# A minibinder at the surface of a DUF218 domain

The starting design was a 74-residue minibinder of three helices, modelled against a DUF218 domain-containing protein from the Parcubacteria group. All structures and outcomes described here are computed predictions that have not been verified by experiment.

Target sequence: MPTDVIVGLSFGVEFKDNKYVPGITNECIAQIIKEQSTPSSIPVIAQWPVAEALFQKGILVFENIEGFTSTGQVIEEVARKMQQQEWDNAIVVTHPHLIRRALSCFKKLGINATPAPNLDSIPYNRNSKHWWNRRRFYWFFWNMIDWAYSKAVGWV

Starting binder: MTKLERLDKKVFKALGKYVAFIPYLPFDGDGYYSDEAKKASLKKHGLNYDDYLKAKKKYQKASKEYLKLYKKLQ

The predicted pose of the binder on its target:
Amino acid sequence: MPTDVIVGLSFGVEFKDNKYVPGITNECIAQIIKEQSTPSSIPVIAQWPVAEALFQKGILVFENIEGFTSTGQVIEEVARKMQQQEWDNAIVVTHPHLIRRALSCFKKLGINATPAPNLDSIPYNRNSKHWWNRRRFYWFFWNMIDWAYSKAVGWV
Amino acid sequence: MTKLERLDKKVFKALGKYVAFIPYLPFDGDGYYSDEAKKASLKKHGLNYDDYLKAKKKYQKASKEYLKLYKKLQ
């Protein structure tokens, strides 16, 4: 099935010089979208941090999602916009942490969504406003390492 | 230059004007804020809410025109 639309979902955002900016995570998401869209001029829907990064890269965004609370709500809005265009097939570009939840939400809404390649190259942003977006995998590892260390030293 | 290419440039120009407001909207993760919150946040940064709405509307209109032609040519 041919792809109707590329969907960019943001992961974090930076607050800098009294305004919000995309940050390195959303810049990388935008770069992957650029690589996916350029050969075929596939339309792009993106959340605003990704849309801003895409604009700076010269990539046309046809719908800018001003989503702010939950992945499910953002994806419902994307689905509504896709319905308006009679689009059924999407490539989704977002951080690996979010991609599984995003695909599940699309599936529940009857949309055929597939992940873009190379999502594992997308870094966490250390300057993200939300600390859990910065180092979530790091916190998992620290908890596991701290537990293992305590056990190794005989509960010091 | 084709009609689709002209509309492409029209949408891109309109997007640029609209996107200039986006960094100054209220934002907390991936949440949606009310129009009143957007107005207050823009005012805090010396920006006019009606100018934002006009830019957003122009972008949405241009995007709709482009997509209509794009789909016809598919």

Binder helices 1 and 3 lay along the target's F55 and its L60–E66 stretch, which offers hydrophobic side chains, exposed backbone and acidic groups. The loop after helix 1 reached an aromatic patch formed by target Y20, W48 and F68, while helix 2 added polar contacts. Each step altered the parent, meaning the best design up to that point.

## Helix 3 and the surrounding contacts

S63→K in binder helix 3 produced far looser predicted binding than the parent. The serine had hydrogen-bonded to the backbone of target F62, and with lysine the binder could not be placed reliably. A long, charged side chain probably fits poorly where the helix runs so close to the target's main chain.

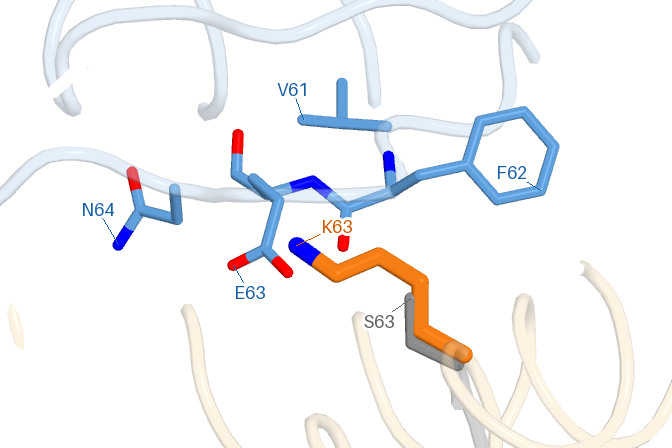
S63→K laid onto the parent's pose near target V61–N64, with the old side chain gray, the new one orange and target residues blue. Only one of the repeated predictions is pictured each time, with dashes for its possible hydrogen bonds; the description keeps to bonds found in a majority of the models.

The next step, F12→R in helix 1 with Y59→R and L67→F in helix 3, was a predicted regression. Binder R12 gained a hydrogen bond to the backbone of target G58 but gave up packing on F55. R59 exchanged the tyrosine's bonds to the target's V61–E63 backbone for a salt bridge with E63, and F67 shifted from target W87 toward P43 and V61. Binder S63 and Y66 also lost their hold on target F62. The new polar contacts apparently could not replace that close fit.

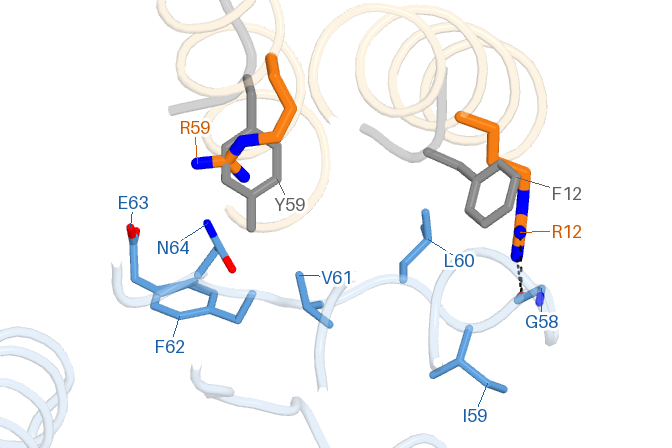
Y59→R and F12→R beside the target's G58–N64 stretch.

Consider Y24→A in helix 1, with Y52→V and Y70→I in helix 3. Together they badly hurt predicted binding, leaving no dependable model of the complex. These tyrosines had, respectively, rested against target K19, hydrogen-bonded to E66 and covered P43. Valine cannot make that hydrogen bond, but the loss of either other ring may have mattered as much.

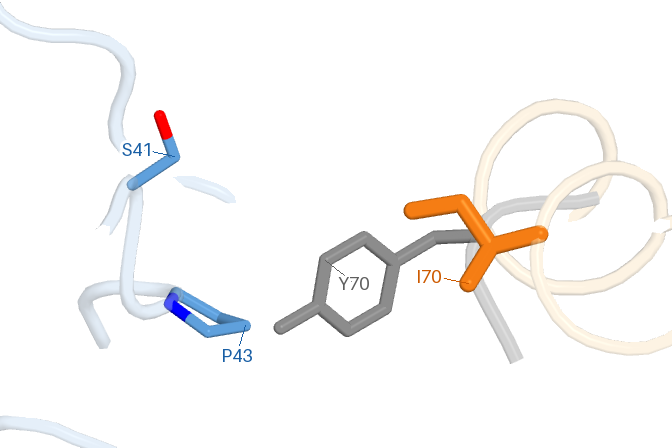
Y70→I laid onto the parent's pose near target S41 and P43.

V11→P, F27→E, Y33→F and Y70→E likely made a much looser binder. Its placement was uncertain, so only the old contacts offer clues. Binder V11 had touched target L60, F27 had occupied the aromatic patch and Y70 had met P43, while binder loop residue Y33 had no consistent partner. Proline may have disturbed helix 1, and the glutamates brought charge to largely nonpolar sites.

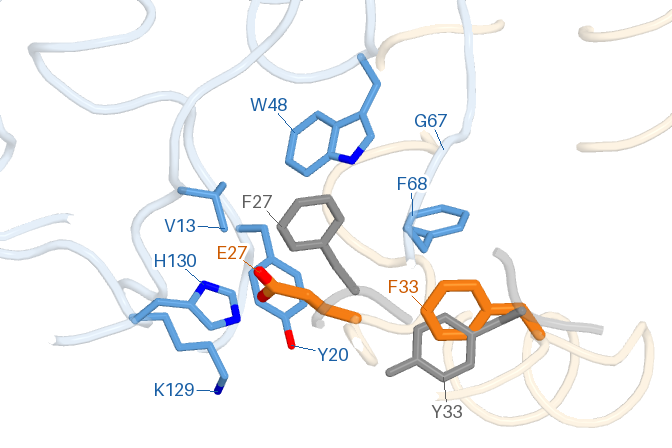
F27→E and Y33→F superimposed on the parent's pose near target Y20, W48 and F68.

## The hydrophobic surface around target F55, L60 and F62

Compared with the parent, V11→I, S63→N and Y66→V gave much weaker predicted binding. No convincing bound arrangement emerged. Binder V11 had packed against target L60, while S63 and Y66 had held the backbone and side chain of target F62. Enlarging position 63 may again have been costly, though this step cannot separate that from the other changes.

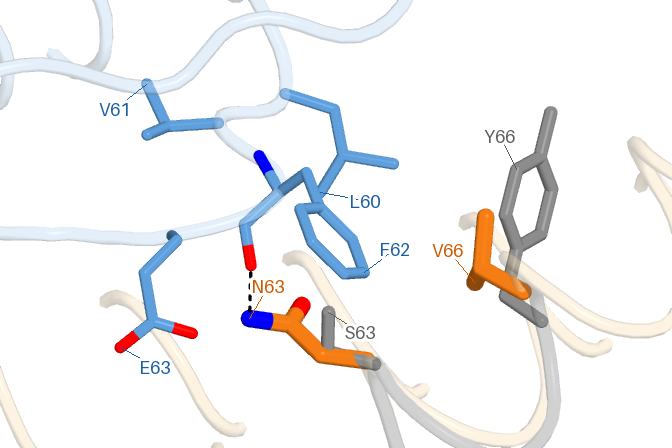
S63→N and Y66→V beside target L60–E63.

F12→M, H45→T, Y66→M and L67→H, spread over all three helices, amounted to a large computed setback. Binder F12 had covered target F55 and L60, H45 had bonded to the backbone of N18, and Y66 and L67 had both leaned on F62. The variant found no settled position, perhaps because flexible or polar side chains replaced so much shaped hydrophobic surface.

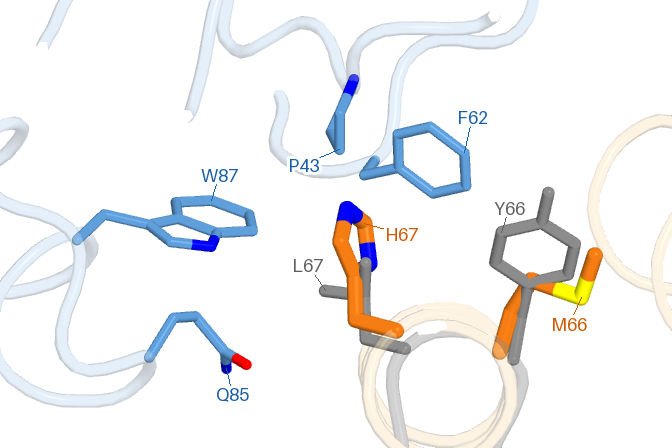
L67→H and Y66→M laid onto the parent's pose near target P43, F62, Q85 and W87.

## Helix 1 and the loop that follows it

Take G16→F and Y18→F in helix 1, with D30→F in the loop. They sharply reduced predicted binding, and the complex could not be modelled with confidence. Binder G16 had only grazed target F55, as D30 had F68 and T69, so the new rings may have lacked room. Phenylalanine at binder position 18 also removed the hydroxyl available to target N64 and E66.

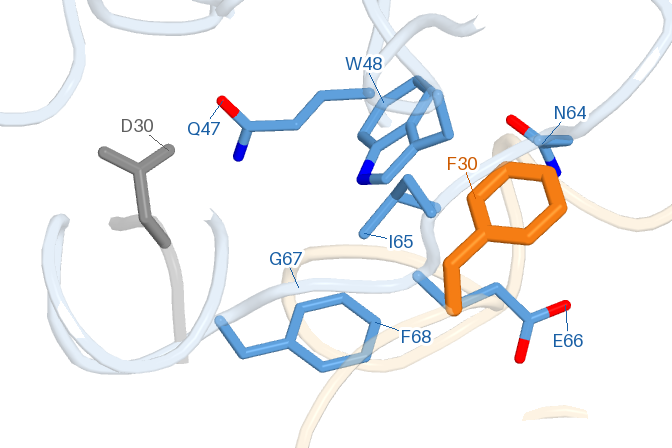
D30→F superimposed on the parent's pose near target W48, E66, G67 and F68.

L15→K, P23→G and D30→A probably left the binder far looser than its parent. Binder L15 had nestled against target F55 and V61, P23 had touched K19, and D30 had contributed little contact. Placing lysine's charge on that hydrophobic surface is the most plausible cause, although there was no trustworthy pose in which to check.

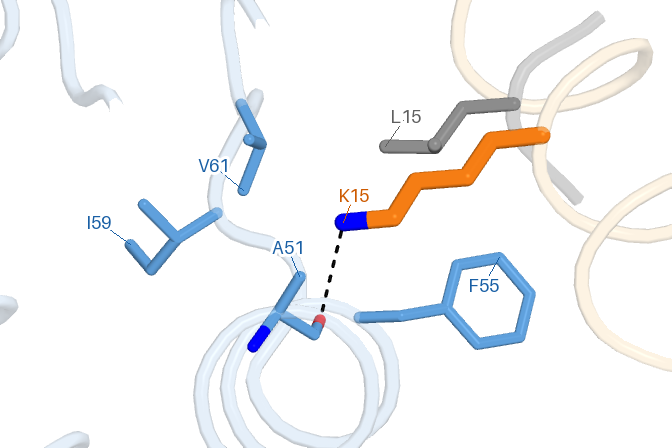
L15→K among target A51, F55, I59 and V61.

Y18→G alone produced far looser computed binding. The tyrosine had packed on target N64 and hydrogen-bonded to both N64 and E66, and without it the binder had no well-defined placement. Glycine removes those interactions and also favors a helix less, so lost contacts and a less stable helix 1 could both have contributed.

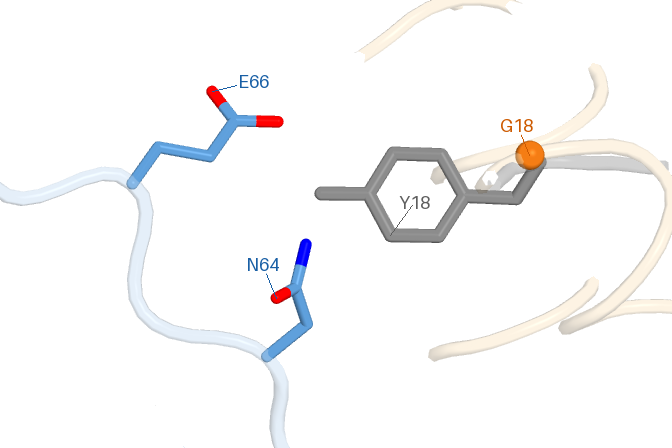
Y18→G laid onto the parent's pose beside target N64 and E66.

F27→T in the binder loop registered essentially no predicted change, and the parent was retained. Threonine still packed against target Y20 and W48, though it no longer reached V13 or F68. Despite its aromatic surroundings, this position apparently did not need a ring of its own.

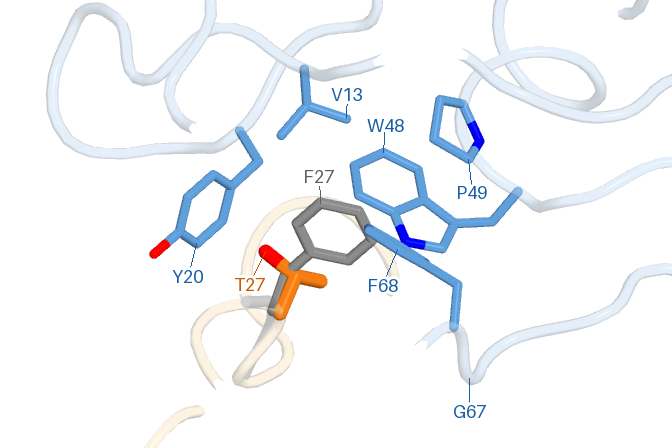
F27→T facing target V13, Y20, W48 and F68.

Now consider F12→M, Y18→F, Y24→P and F27→Y. This set was predicted to hurt binding severely, and it yielded no reliable complex. It altered the binder's contacts with target F55, K19 and the aromatic patch, and again removed the hydroxyl facing target N64 and E66. That loss is a reasonable suspect, as is a second consecutive proline at the end of helix 1.

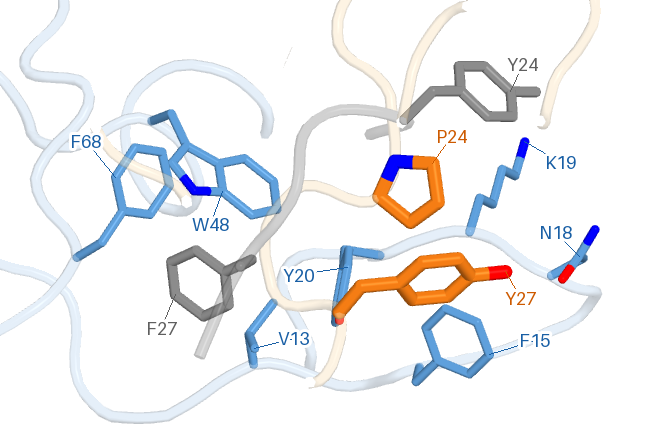
F27→Y and Y24→P superimposed on the parent's pose near target K19, Y20, W48 and F68.

I22→M in helix 1 likely made a much tighter binder, and this variant became the parent. Methionine packed against target W48 and E66, just as isoleucine had, so the contact partners do not explain the gain. Its longer, unbranched side chain may settle more closely against the tryptophan, and it is generally easier to accommodate in a helix.

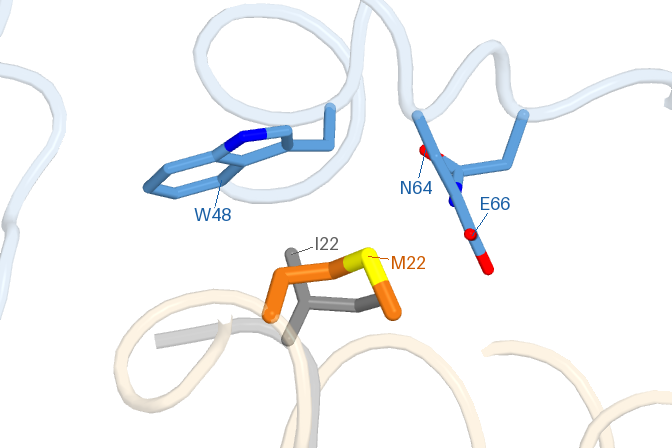
I22→M beside target W48, N64 and E66.

Against the M22 parent, P23→G, F27→I and Y33→D produced tighter predicted binding, and all were carried forward. Binder G23 lost proline's packing on target K19 and Y20 but kept the main-chain hydrogen bond with Y20. I27 retained target Y20 and F68 while releasing V13, and D33 had no persistent partner. Elsewhere, binder V19 came to rest on target E52. Helix 1 may have shifted a little, but no single substitution can be credited.

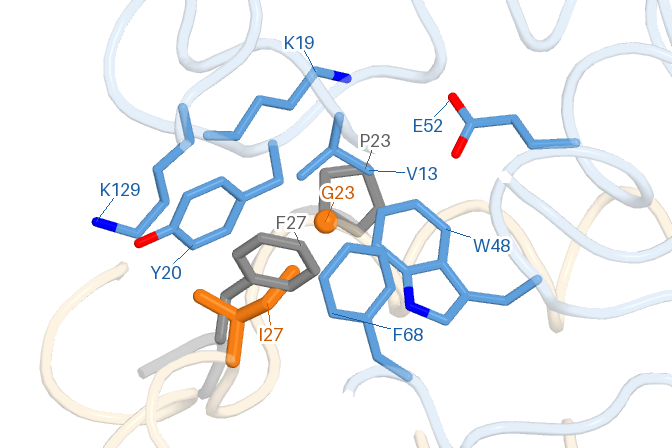
F27→I and P23→G near target K19, Y20, E52 and F68.

## The edges of the interface and the contacts around target E66

D8→W and G16→Y in helix 1, with Y52→N in helix 3, were a large predicted regression. The new rings did find partners, W8 on target L60 and Y16 on target F55, and the far end of helix 3 gained contacts. However, N52 no longer engaged target E66, binder Y18 lost its bond to target N64, and F12 came away from target I59 and L60. The added packing seemingly could not make up for disturbing these established contacts.

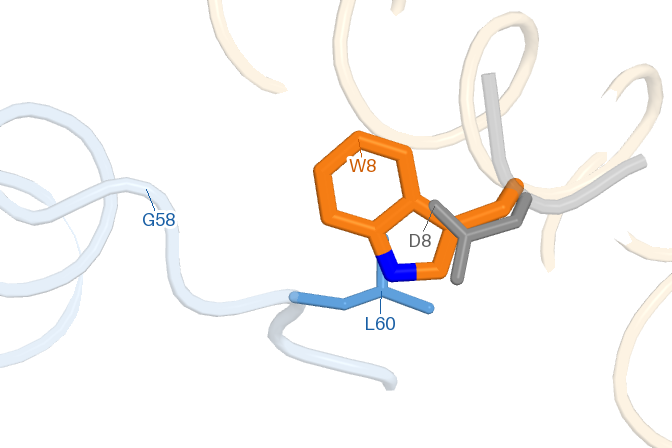
D8→W beside target G58 and L60.

Turn to D8→Y, F12→L, D28→E and Y70→W. They helped predicted binding and together defined the next parent. Where aspartate had scarcely reached target L60, binder Y8 packed on it and hydrogen-bonded to the backbone of G58 and L60. The smaller L12 kept target F55 and G58 but relinquished I59 and L60.

In the binder loop, E28 preserved the salt bridge to target K129 and added a hydrogen bond to H130. W70 stayed on target P43 while packing against S41 and bonding to its backbone. Tyrosine and tryptophan both combine a broad ring with a hydrogen-bond donor, which may suit these target loops, although neither was tested alone.

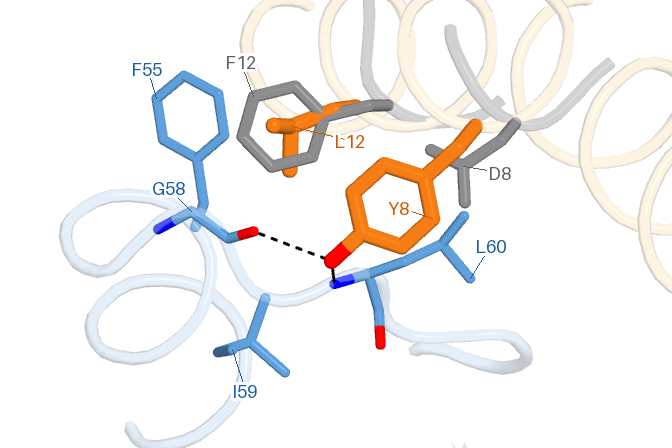
F12→L and D8→Y against target F55, G58, I59 and L60.

V11→H, M22→R, I27→E and S63→N likely made the binder far looser than this parent. H11 and N63 kept their old contacts and added hydrogen bonds to target V61 and E63, respectively. R22 remained on target W48 and formed a salt bridge with E66, but binder K38 lost its own bridge to that residue. E27 largely withdrew from the aromatic patch, and binder E28 moved from target K129 and H130 to G67. Charge beside the aromatic patch may have cost more than the new bonds returned.

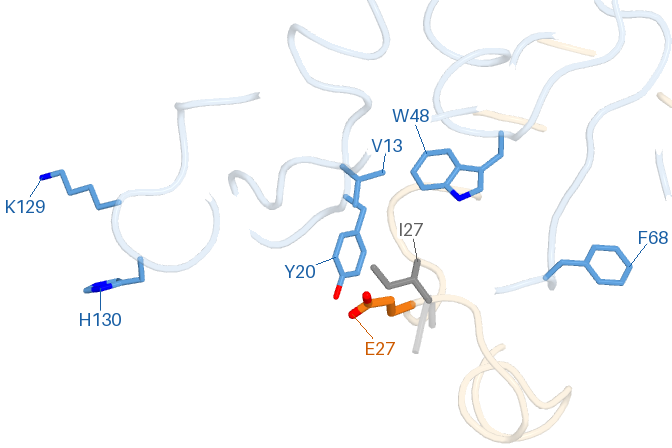
I27→E near target Y20, W48, F68, K129 and H130.

Y18→T, I27→A and E28→Y gave weaker modelled binding than the parent. Binder A27 still touched target Y20 and F68, and Y28 traded the K129 salt bridge for packing on target F68, T69, W132 and W142. T18, however, only brushed target N64, and binder Y59 lost its bonds to the backbone of target E63 and N64. As with glycine earlier, removing the binder's Y18 is the leading explanation, though here it was not isolated.

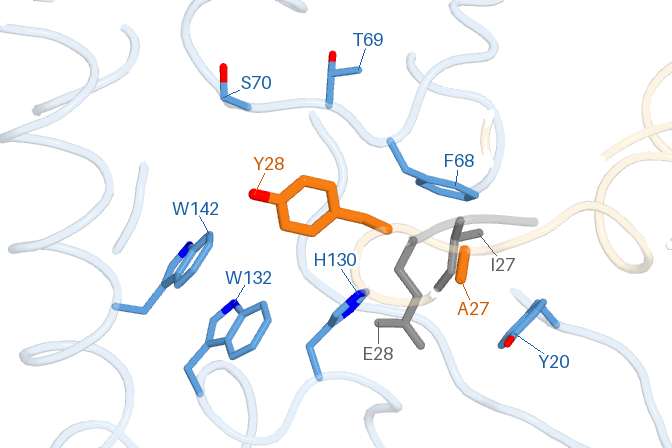
E28→Y and I27→A near target Y20, F68, H130, W132 and W142.

Y8→F, V11→I, Y24→Q and K56→Y marked a steep predicted decline, with no credible docked structure. Phenylalanine lacks the hydroxyl that binder Y8 offered to the target's G58 and L60 backbone, and tyrosine cannot reproduce the salt bridge from binder K56 to target E66. Either loss could matter, as could altered packing on target L60 and K19.

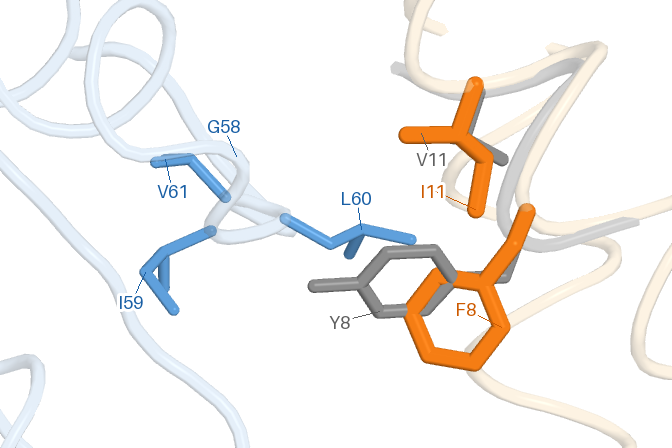
Y8→F and V11→I laid onto the parent's pose near target G58–V61.

## The whole interface

The best design carried D8→Y, F12→L, I22→M, P23→G, F27→I, D28→E, Y33→D and Y70→W. It was predicted to bind far better than the start, with a confidently modelled interface.

Final binder: MTKLERLYKKVLKALGKYVAFMGYLPIEGDGYDSDEAKKASLKKHGLNYDDYLKAKKKYQKASKEYLKLWKKLQ

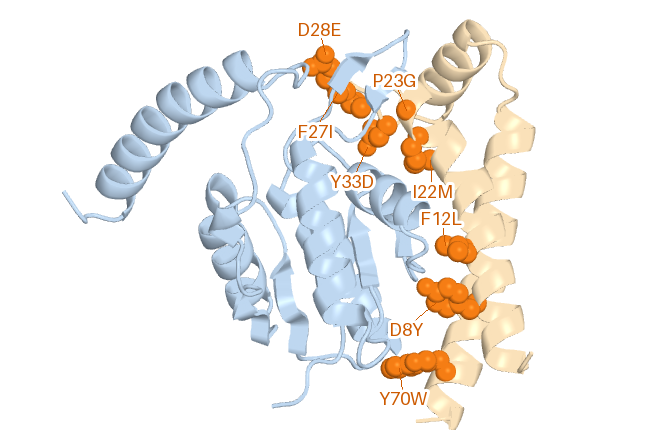
The final complex, with the target pale blue, the binder pale orange and side chains that differ from the start as orange spheres.

The predictions favor a nonpolar face on helix 1, with binder V11, L12, L15 and V19 covering target F55, L60 and V61. They especially favor methionine at position 22 against target W48, the only gain traced to a single substitution. Binder position 27 can be smaller than phenylalanine, and an uncharged side chain appears to suit it.

The favored polar contacts centre on the target's V61–E66 stretch. Binder Y18 bonds to target N64 and E66, and every variant lacking it fared worse. Binder K38, Y52 and K56 also converge on target E66, while Y59 and the small S63 bond to exposed target backbone. At the edges, the predictions support rings that can donate hydrogen bonds at binder positions 8 and 70, and glutamate at 28 facing target K129, though these were gained as a group.

The changes to avoid, on these predictions, are stripping the side chain from binder Y18 and putting a long, charged residue at 63. Less directly, the combined steps argue against charging the hydrophobic contacts or giving up the partners of target E66, even in exchange for new contacts elsewhere.